Mutating a minibinder against a PhoD-like phosphatase domain

The target is the metallophosphatase domain of a PhoD-like protein from a Gammaproteobacteria bacterium. Its binding site combines a short hydrophobic helix with neighboring loops rich in charged and aromatic residues. All structures here are computer models, and all effects on binding are predicted from them rather than measured.

Target sequence: MYFSENINLKDKKILILGLDTRYFRSPLVGEKRNYIATTDTSTTILGEEQWEWLESKFQKETNLIILVSSIQILATNHGFEKWSNFPHEKERLLSLIKESKKPVILVSGDRHKGAIYKQDNLYELTTSSLNKPLPGWLETIWKETDPLILGTMHYDMNYGVIRIESSGVISVELKGKEGEILQKASLKI

Starting binder, 90 residues: MSEDERDEMLAEKMLNVVKEAIKKNGGGTAKMKDVKKEYAARIGNLPEELHELAYEVLYEIEDIVPDEEEVDDDIVKKLEEILEEYRRRR

Predicted starting complex, target first:
Amino acid sequence: MYFSENINLKDKKILILGLDTRYFRSPLVGEKRNYIATTDTSTTILGEEQWEWLESKFQKETNLIILVSSIQILATNHGFEKWSNFPHEKERLLSLIKESKKPVILVSGDRHKGAIYKQDNLYELTTSSLNKPLPGWLETIWKETDPLILGTMHYDMNYGVIRIESSGVISVELKGKEGEILQKASLKI
Amino acid sequence: MSEDERDEMLAEKMLNVVKEAIKKNGGGTAKMKDVKKEYAARIGNLPEELHELAYEVLYEIEDIVPDEEEVDDDIVKKLEEILEEYRRRR
């Protein structure tokens, strides 16, 4: 199920868009936990009906779009399900974002760990499950890397906070279970 | 079972698996392919309540560590230090 939600915060219009990356998705290429990028551009993540809906939402008058995807958008290295498995779909999304000239923050999950990803001025906040963290010792032995991770991947329990200040400064924070800042990024709208 | 007990049991399992894989390869090193295979084969020996998490650990390793990557005594030492730290907490 995909959805949109409008939030008015003083003089700021915030549009939250939730994507459905499961119901319409074409089959993945490769083996379980070792999926690879497809070369078949007839495949899809969202399906054309959802793409048309999404593109229409990007036409609305908004100051910030928070785009929520269950699977990661920017991540490139891991072998699980992600937008990078469908490069043409990922590029279509990134082009839509770039051409809109609107501030966009990406939010994702589906991992037992969290990080902030960055490509150019685009940030993606991936948070872990609070219920089933991986053992912390795994991080000290086999740590996941990705060229787009800002800082490091975090295996302990974490959650994300997006702060929108009246000044137009937006803070994207990855926090640990004690409320400590594990990673932070900011942008201005 | 506490999170520390759970994590300690999984670390101990991994230590024994790495040691066995190195031994079966004639000592020195082992391929991560063999470590993954040995670990998977031994999940059933863990308490049933740990099986789901043990599989999640395997899946993460399968994702981020190439099959051709080698492990040696450095990994063994790291796992031994981790287990010693758990022991100190008890």

The target's helix presents W137, L138 and I141, flanked by P135 and W142, and its loops contribute R33, H78 to F80, R111 to K113, and E144. The binder's first and fourth helices meet the hydrophobic stretch, while its third also reaches the loops. Each mutant is compared with the template, the best design so far.

If the binder is given E56D and I64T, it will likely bind the target about as well as before. Both sit in the third helix. The shorter D56 loses a hydrogen bond to target H112, and T64 leaves target W142 while staying against E144. These contacts seem dispensable, and the template is unchanged.

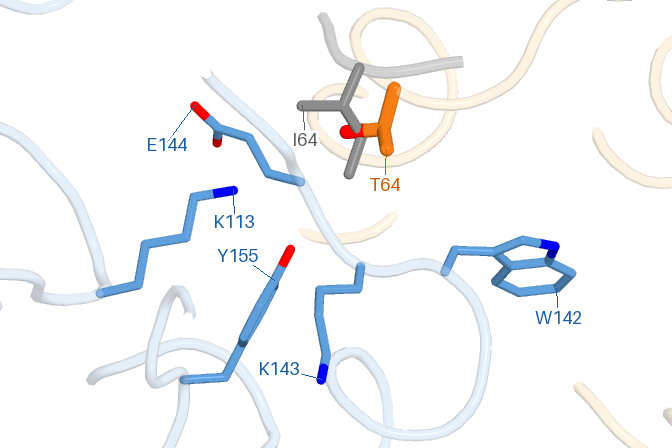
I64T near target W142 and E144, with the old side chain gray, the new one orange and target residues blue. Only one of the repeated predictions is pictured each time, with dashes for its possible hydrogen bonds; some don't hold up in repeat predictions, and the text doesn't count them.

I'd call D63G with I64E a big winner for predicted binding. Glycine gives up aspartate's contacts with target H78 and F80 but hydrogen bonds to G79, backbone to backbone. E64 takes over the salt bridge to target R111, though it too lies near the like-charged E144. Removing the side chain at 63 may let the helix settle against the loop, but neither mutation is isolated. Both enter the template.

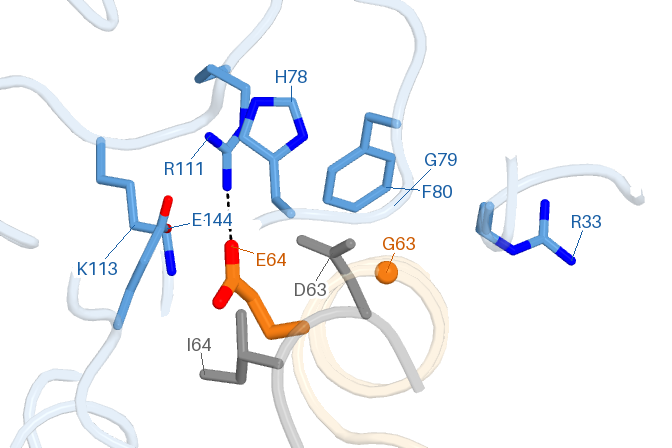
D63G and I64E beside target G79, R111 and E144.

With I61T and L79P, the binder likely ranks far below the template. Binder I61 lay against target L138 and W142, and binder L79 against W137 and I141. The mutant cannot be placed reliably, so its contacts are unknown. Threonine brings polarity to a greasy patch, and proline probably disrupts the fourth helix.

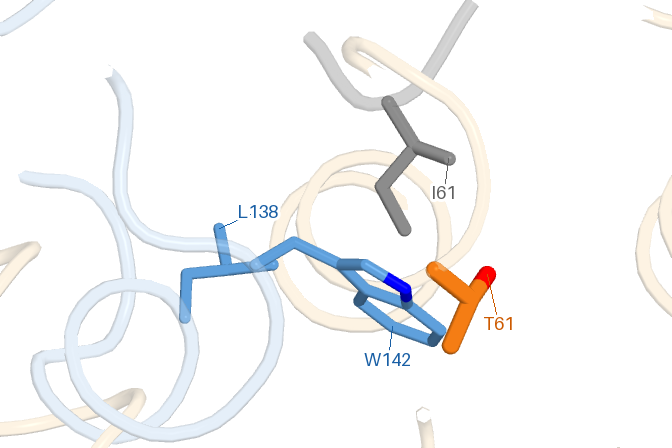
I61T, overlaid on the template's pose, with target L138 and W142.

For L10Y with E62M, the predicted effect on binding is strongly unfavorable. In the template, L10 of the first helix only grazes target P135 and W137, while E62 forms a salt bridge with target R33 that methionine cannot make. That loss may matter, but the mutant's position is too uncertain to say.

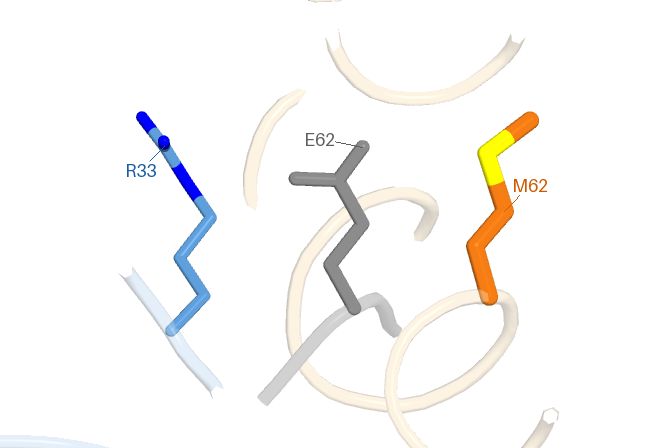
E62M and target R33.

Given D7F and E60Y, the binder will likely bind much worse. F7 keeps the contact with target P135 and the backbone hydrogen bond to W137, and adds L134. Y60 hydrogen bonds to target K113 and Y155 but forfeits glutamate's salt bridges to R111 and K113. The new contacts seem poor compensation for an acid between two basic residues.

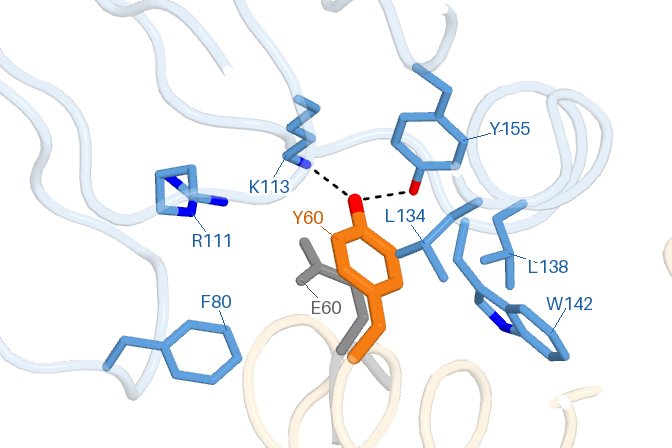
E60Y among target R111, K113 and Y155.

I'd call V57I with I75F a loser for predicted binding. I57 meets target P135 and L138 just as valine did. In the fourth helix, F75 adds target W142 to its contact with I141, but binder K78 and I82 both lose I141. Extra bulk may unsettle an already close fit.

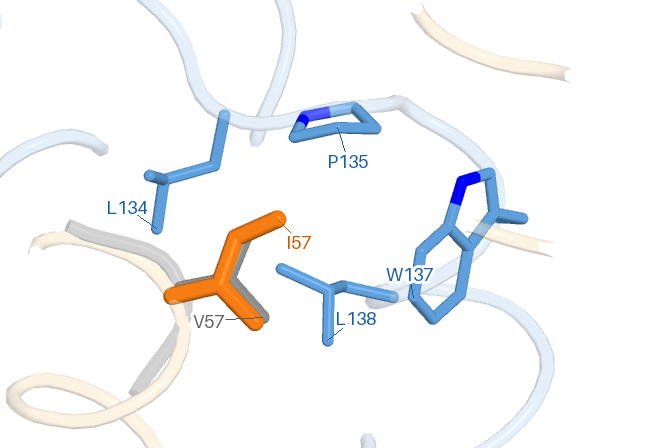
V57I beside target P135 and L138.

Carrying L10W and Y59L, the binder likely falls far below the template. W10 engages target P135 and W137 more fully than leucine did, and L59 still rests against target R33. The contacts do not explain the drop.

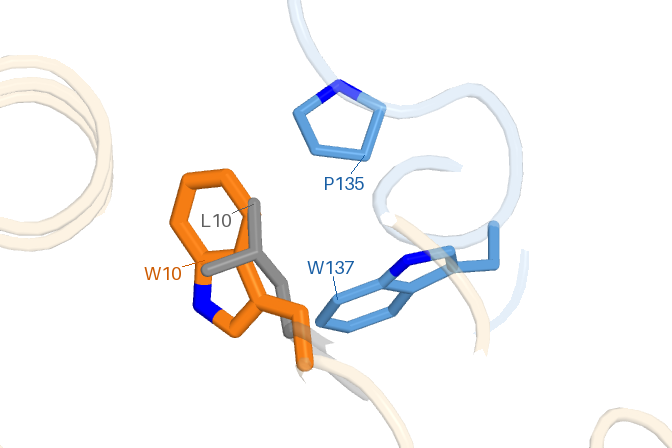
L10W with target P135 and W137.

The computed effect of D7L with V57A is strongly unfavorable. L7 preserves aspartate's contacts with target P135 and W137. A57 still touches P135, now joined by binder L53, but falls short of target L138. Alanine may leave a hydrophobic gap, although losing the charge at 7 could also contribute.

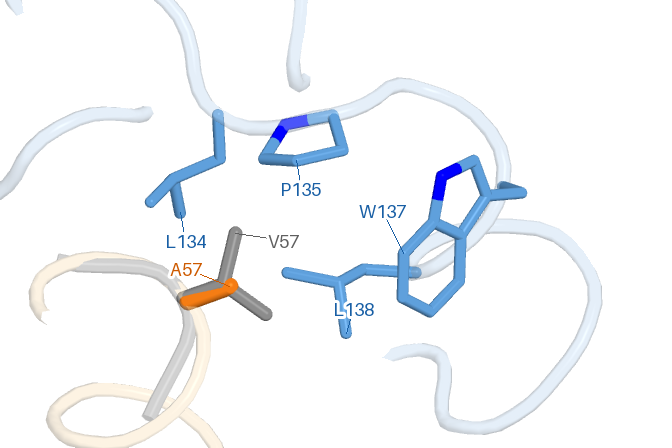
V57A beside target P135 and L138.

If the binder receives E60F and E64A, it will likely bind far worse. F60 lies against target H112, L134, L138 and Y155, and A64 still touches E144, but neither can form a salt bridge. Binder E56 picks up target R111 instead, apparently an inadequate substitute, and target K113 loses its acidic partner.

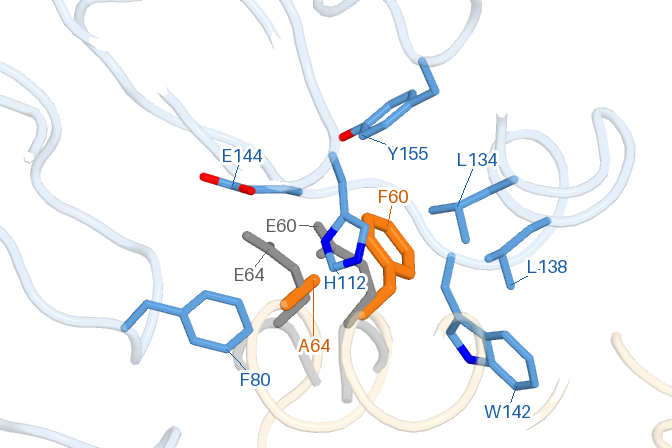
E60F and E64A near target H112, L134 and E144.

G63E with L79M I'd call a heavy loser for predicted binding. M79 keeps leucine's partners, target W137 and I141. E63 contacts target H78 and F80 and hydrogen bonds to the G79 backbone, while binder E56 loses target H112 and binder E60 loses F80. A side chain at 63 may push the third helix out of place.

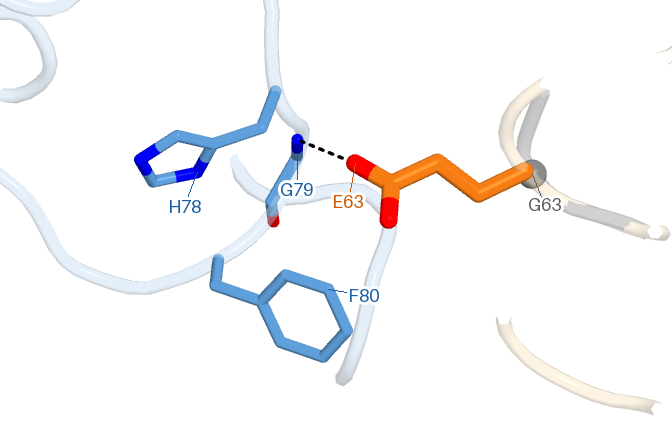
G63E at target H78, G79 and F80, with the earlier binder overlaid on the new pose.

With L10S and A11G, the binder likely ranks far beneath the template, and no dependable bound arrangement emerges. The mutations strip nonpolar surface from beside target W137, which binder A11 touched directly. Serine and glycine also favor helices less, so the first helix may loosen.

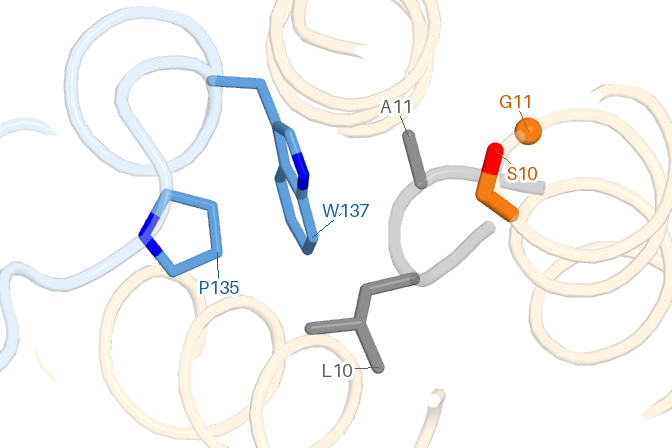
L10S and A11G, overlaid on the template's pose, with target P135 and W137.

For E56D with E64Y, the predicted effect is favorable. D56 again only brushes target H112 and L134. Y64 surrenders the R111 salt bridge, lies along target W142, K143 and E144, and hydrogen bonds to Y155 and the W142 backbone. Binder V71 also reaches W142. Removing an acid from beside target E144 plausibly helps, and both mutations join the template.

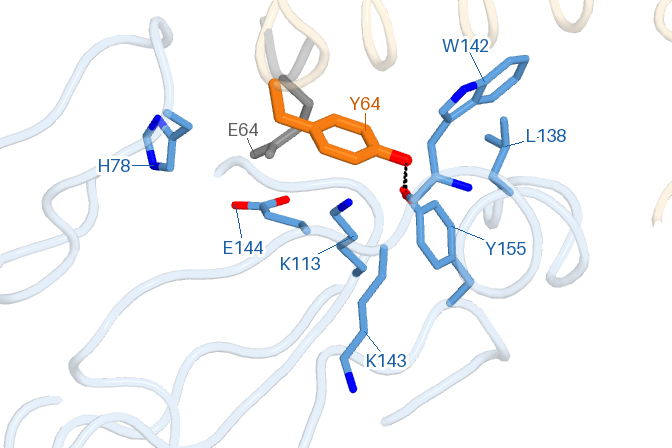
E64Y alongside target W142, K143, E144 and Y155.

Given A11L and E62V, the binder will likely bind much worse. L11 still meets target W137, but binder L79 no longer does, which suggests crowding around the tryptophan. V62 hardly reaches target R33, and the salt bridge there is gone. Either change could be responsible.

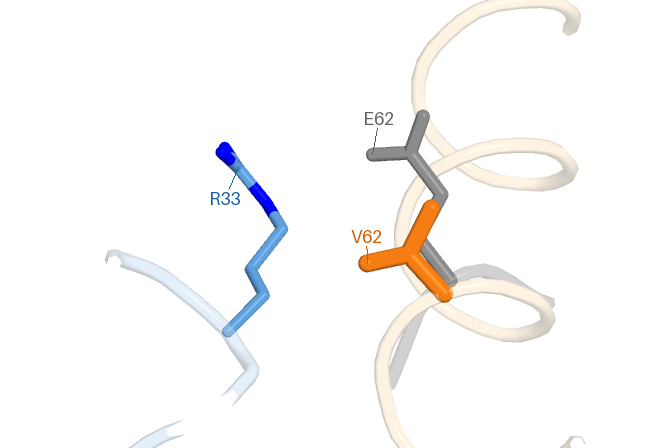
E62V and target R33.

I'd call D56K with E60Y a major loser for predicted binding. K56 only skims target K132 and L134. Y60 meets target L134, L138 and W142 and hydrogen bonds to the W142 backbone, while binder Y64 shifts toward target H78 and F80 and binder I61 loses L138. Once more the salt bridges from position 60 vanish, a likely cost of all three aromatic replacements there.

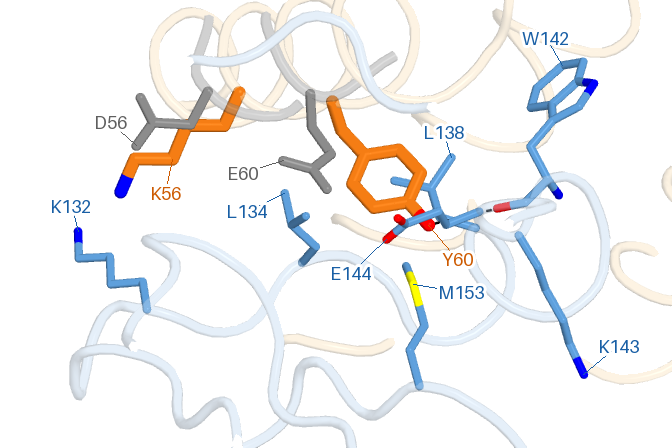
D56K and E60Y near target K132, L134, L138 and W142.

With Y64T and I82V, the binder likely ranks above the template. T64 drops tyrosine's hydrogen bonds and keeps only target E144. In the fourth helix, V82 retains target W137 and T140 but releases I141. The contacts do not account for the gain, though they suggest the tyrosine ring is unnecessary. Both mutations are kept.

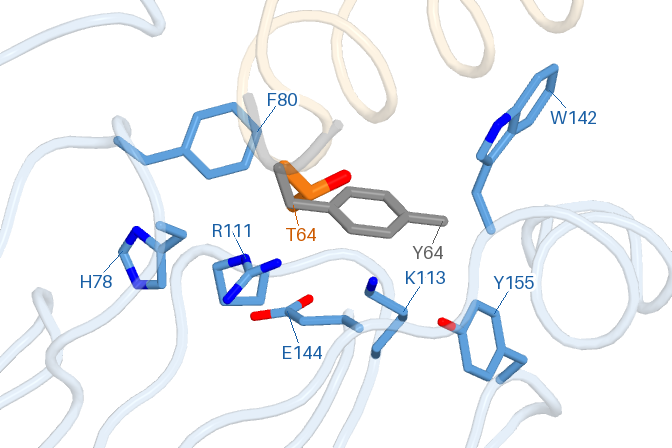
Y64T near target W142, E144 and Y155.

This mutant is the best overall, with a confidently modelled interface and predicted binding far better than the start. It carries E56D, D63G, I64T and I82V. Since E56D with I64T made no appreciable difference, the gain appears to depend on D63G, I82V or both.

Final binder: MSEDERDEMLAEKMLNVVKEAIKKNGGGTAKMKDVKKEYAARIGNLPEELHELAYDVLYEIEGTVPDEEEVDDDIVKKLEEVLEEYRRRR

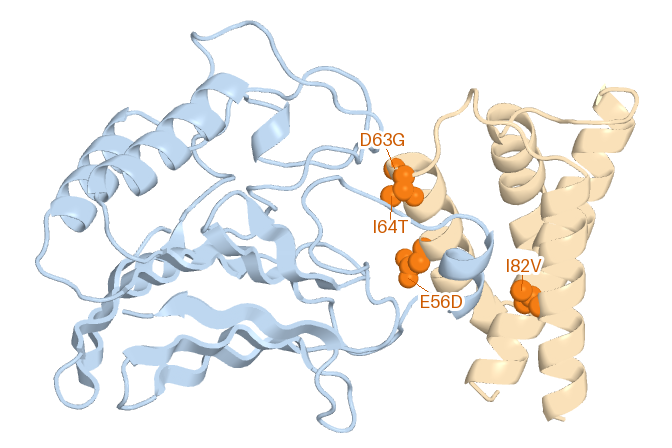
The final complex, with the target pale blue, the binder pale orange and side chains that differ from the start as orange spheres.

Because the mutations came in pairs, preferences at single positions remain inferences. On the target's hydrophobic stretch, the predictions favor closely fitted nonpolar side chains: binder A11 at W137, V57 at P135 and L138, I61 at L138 and W142, I75 at I141, and L79 and V82 at W137. Binder M14, M32, V65 and Y86, never varied, complete this surface. At the loops, they favor binder E60 paired with target R111 and K113, binder E62 and Y59 against target R33, and glycine at 63 against the target's G79 backbone.

Binder position 56 accepts either acid, and 64 is tolerant, with a neutral residue apparently preferable beside target E144. The predictions argue against aromatics at 60, removing the acid at 62, a side chain at 63, replacing D7 or L10, resizing the residues at 11 or 57, and putting proline or glycine in the helices that flank target W137.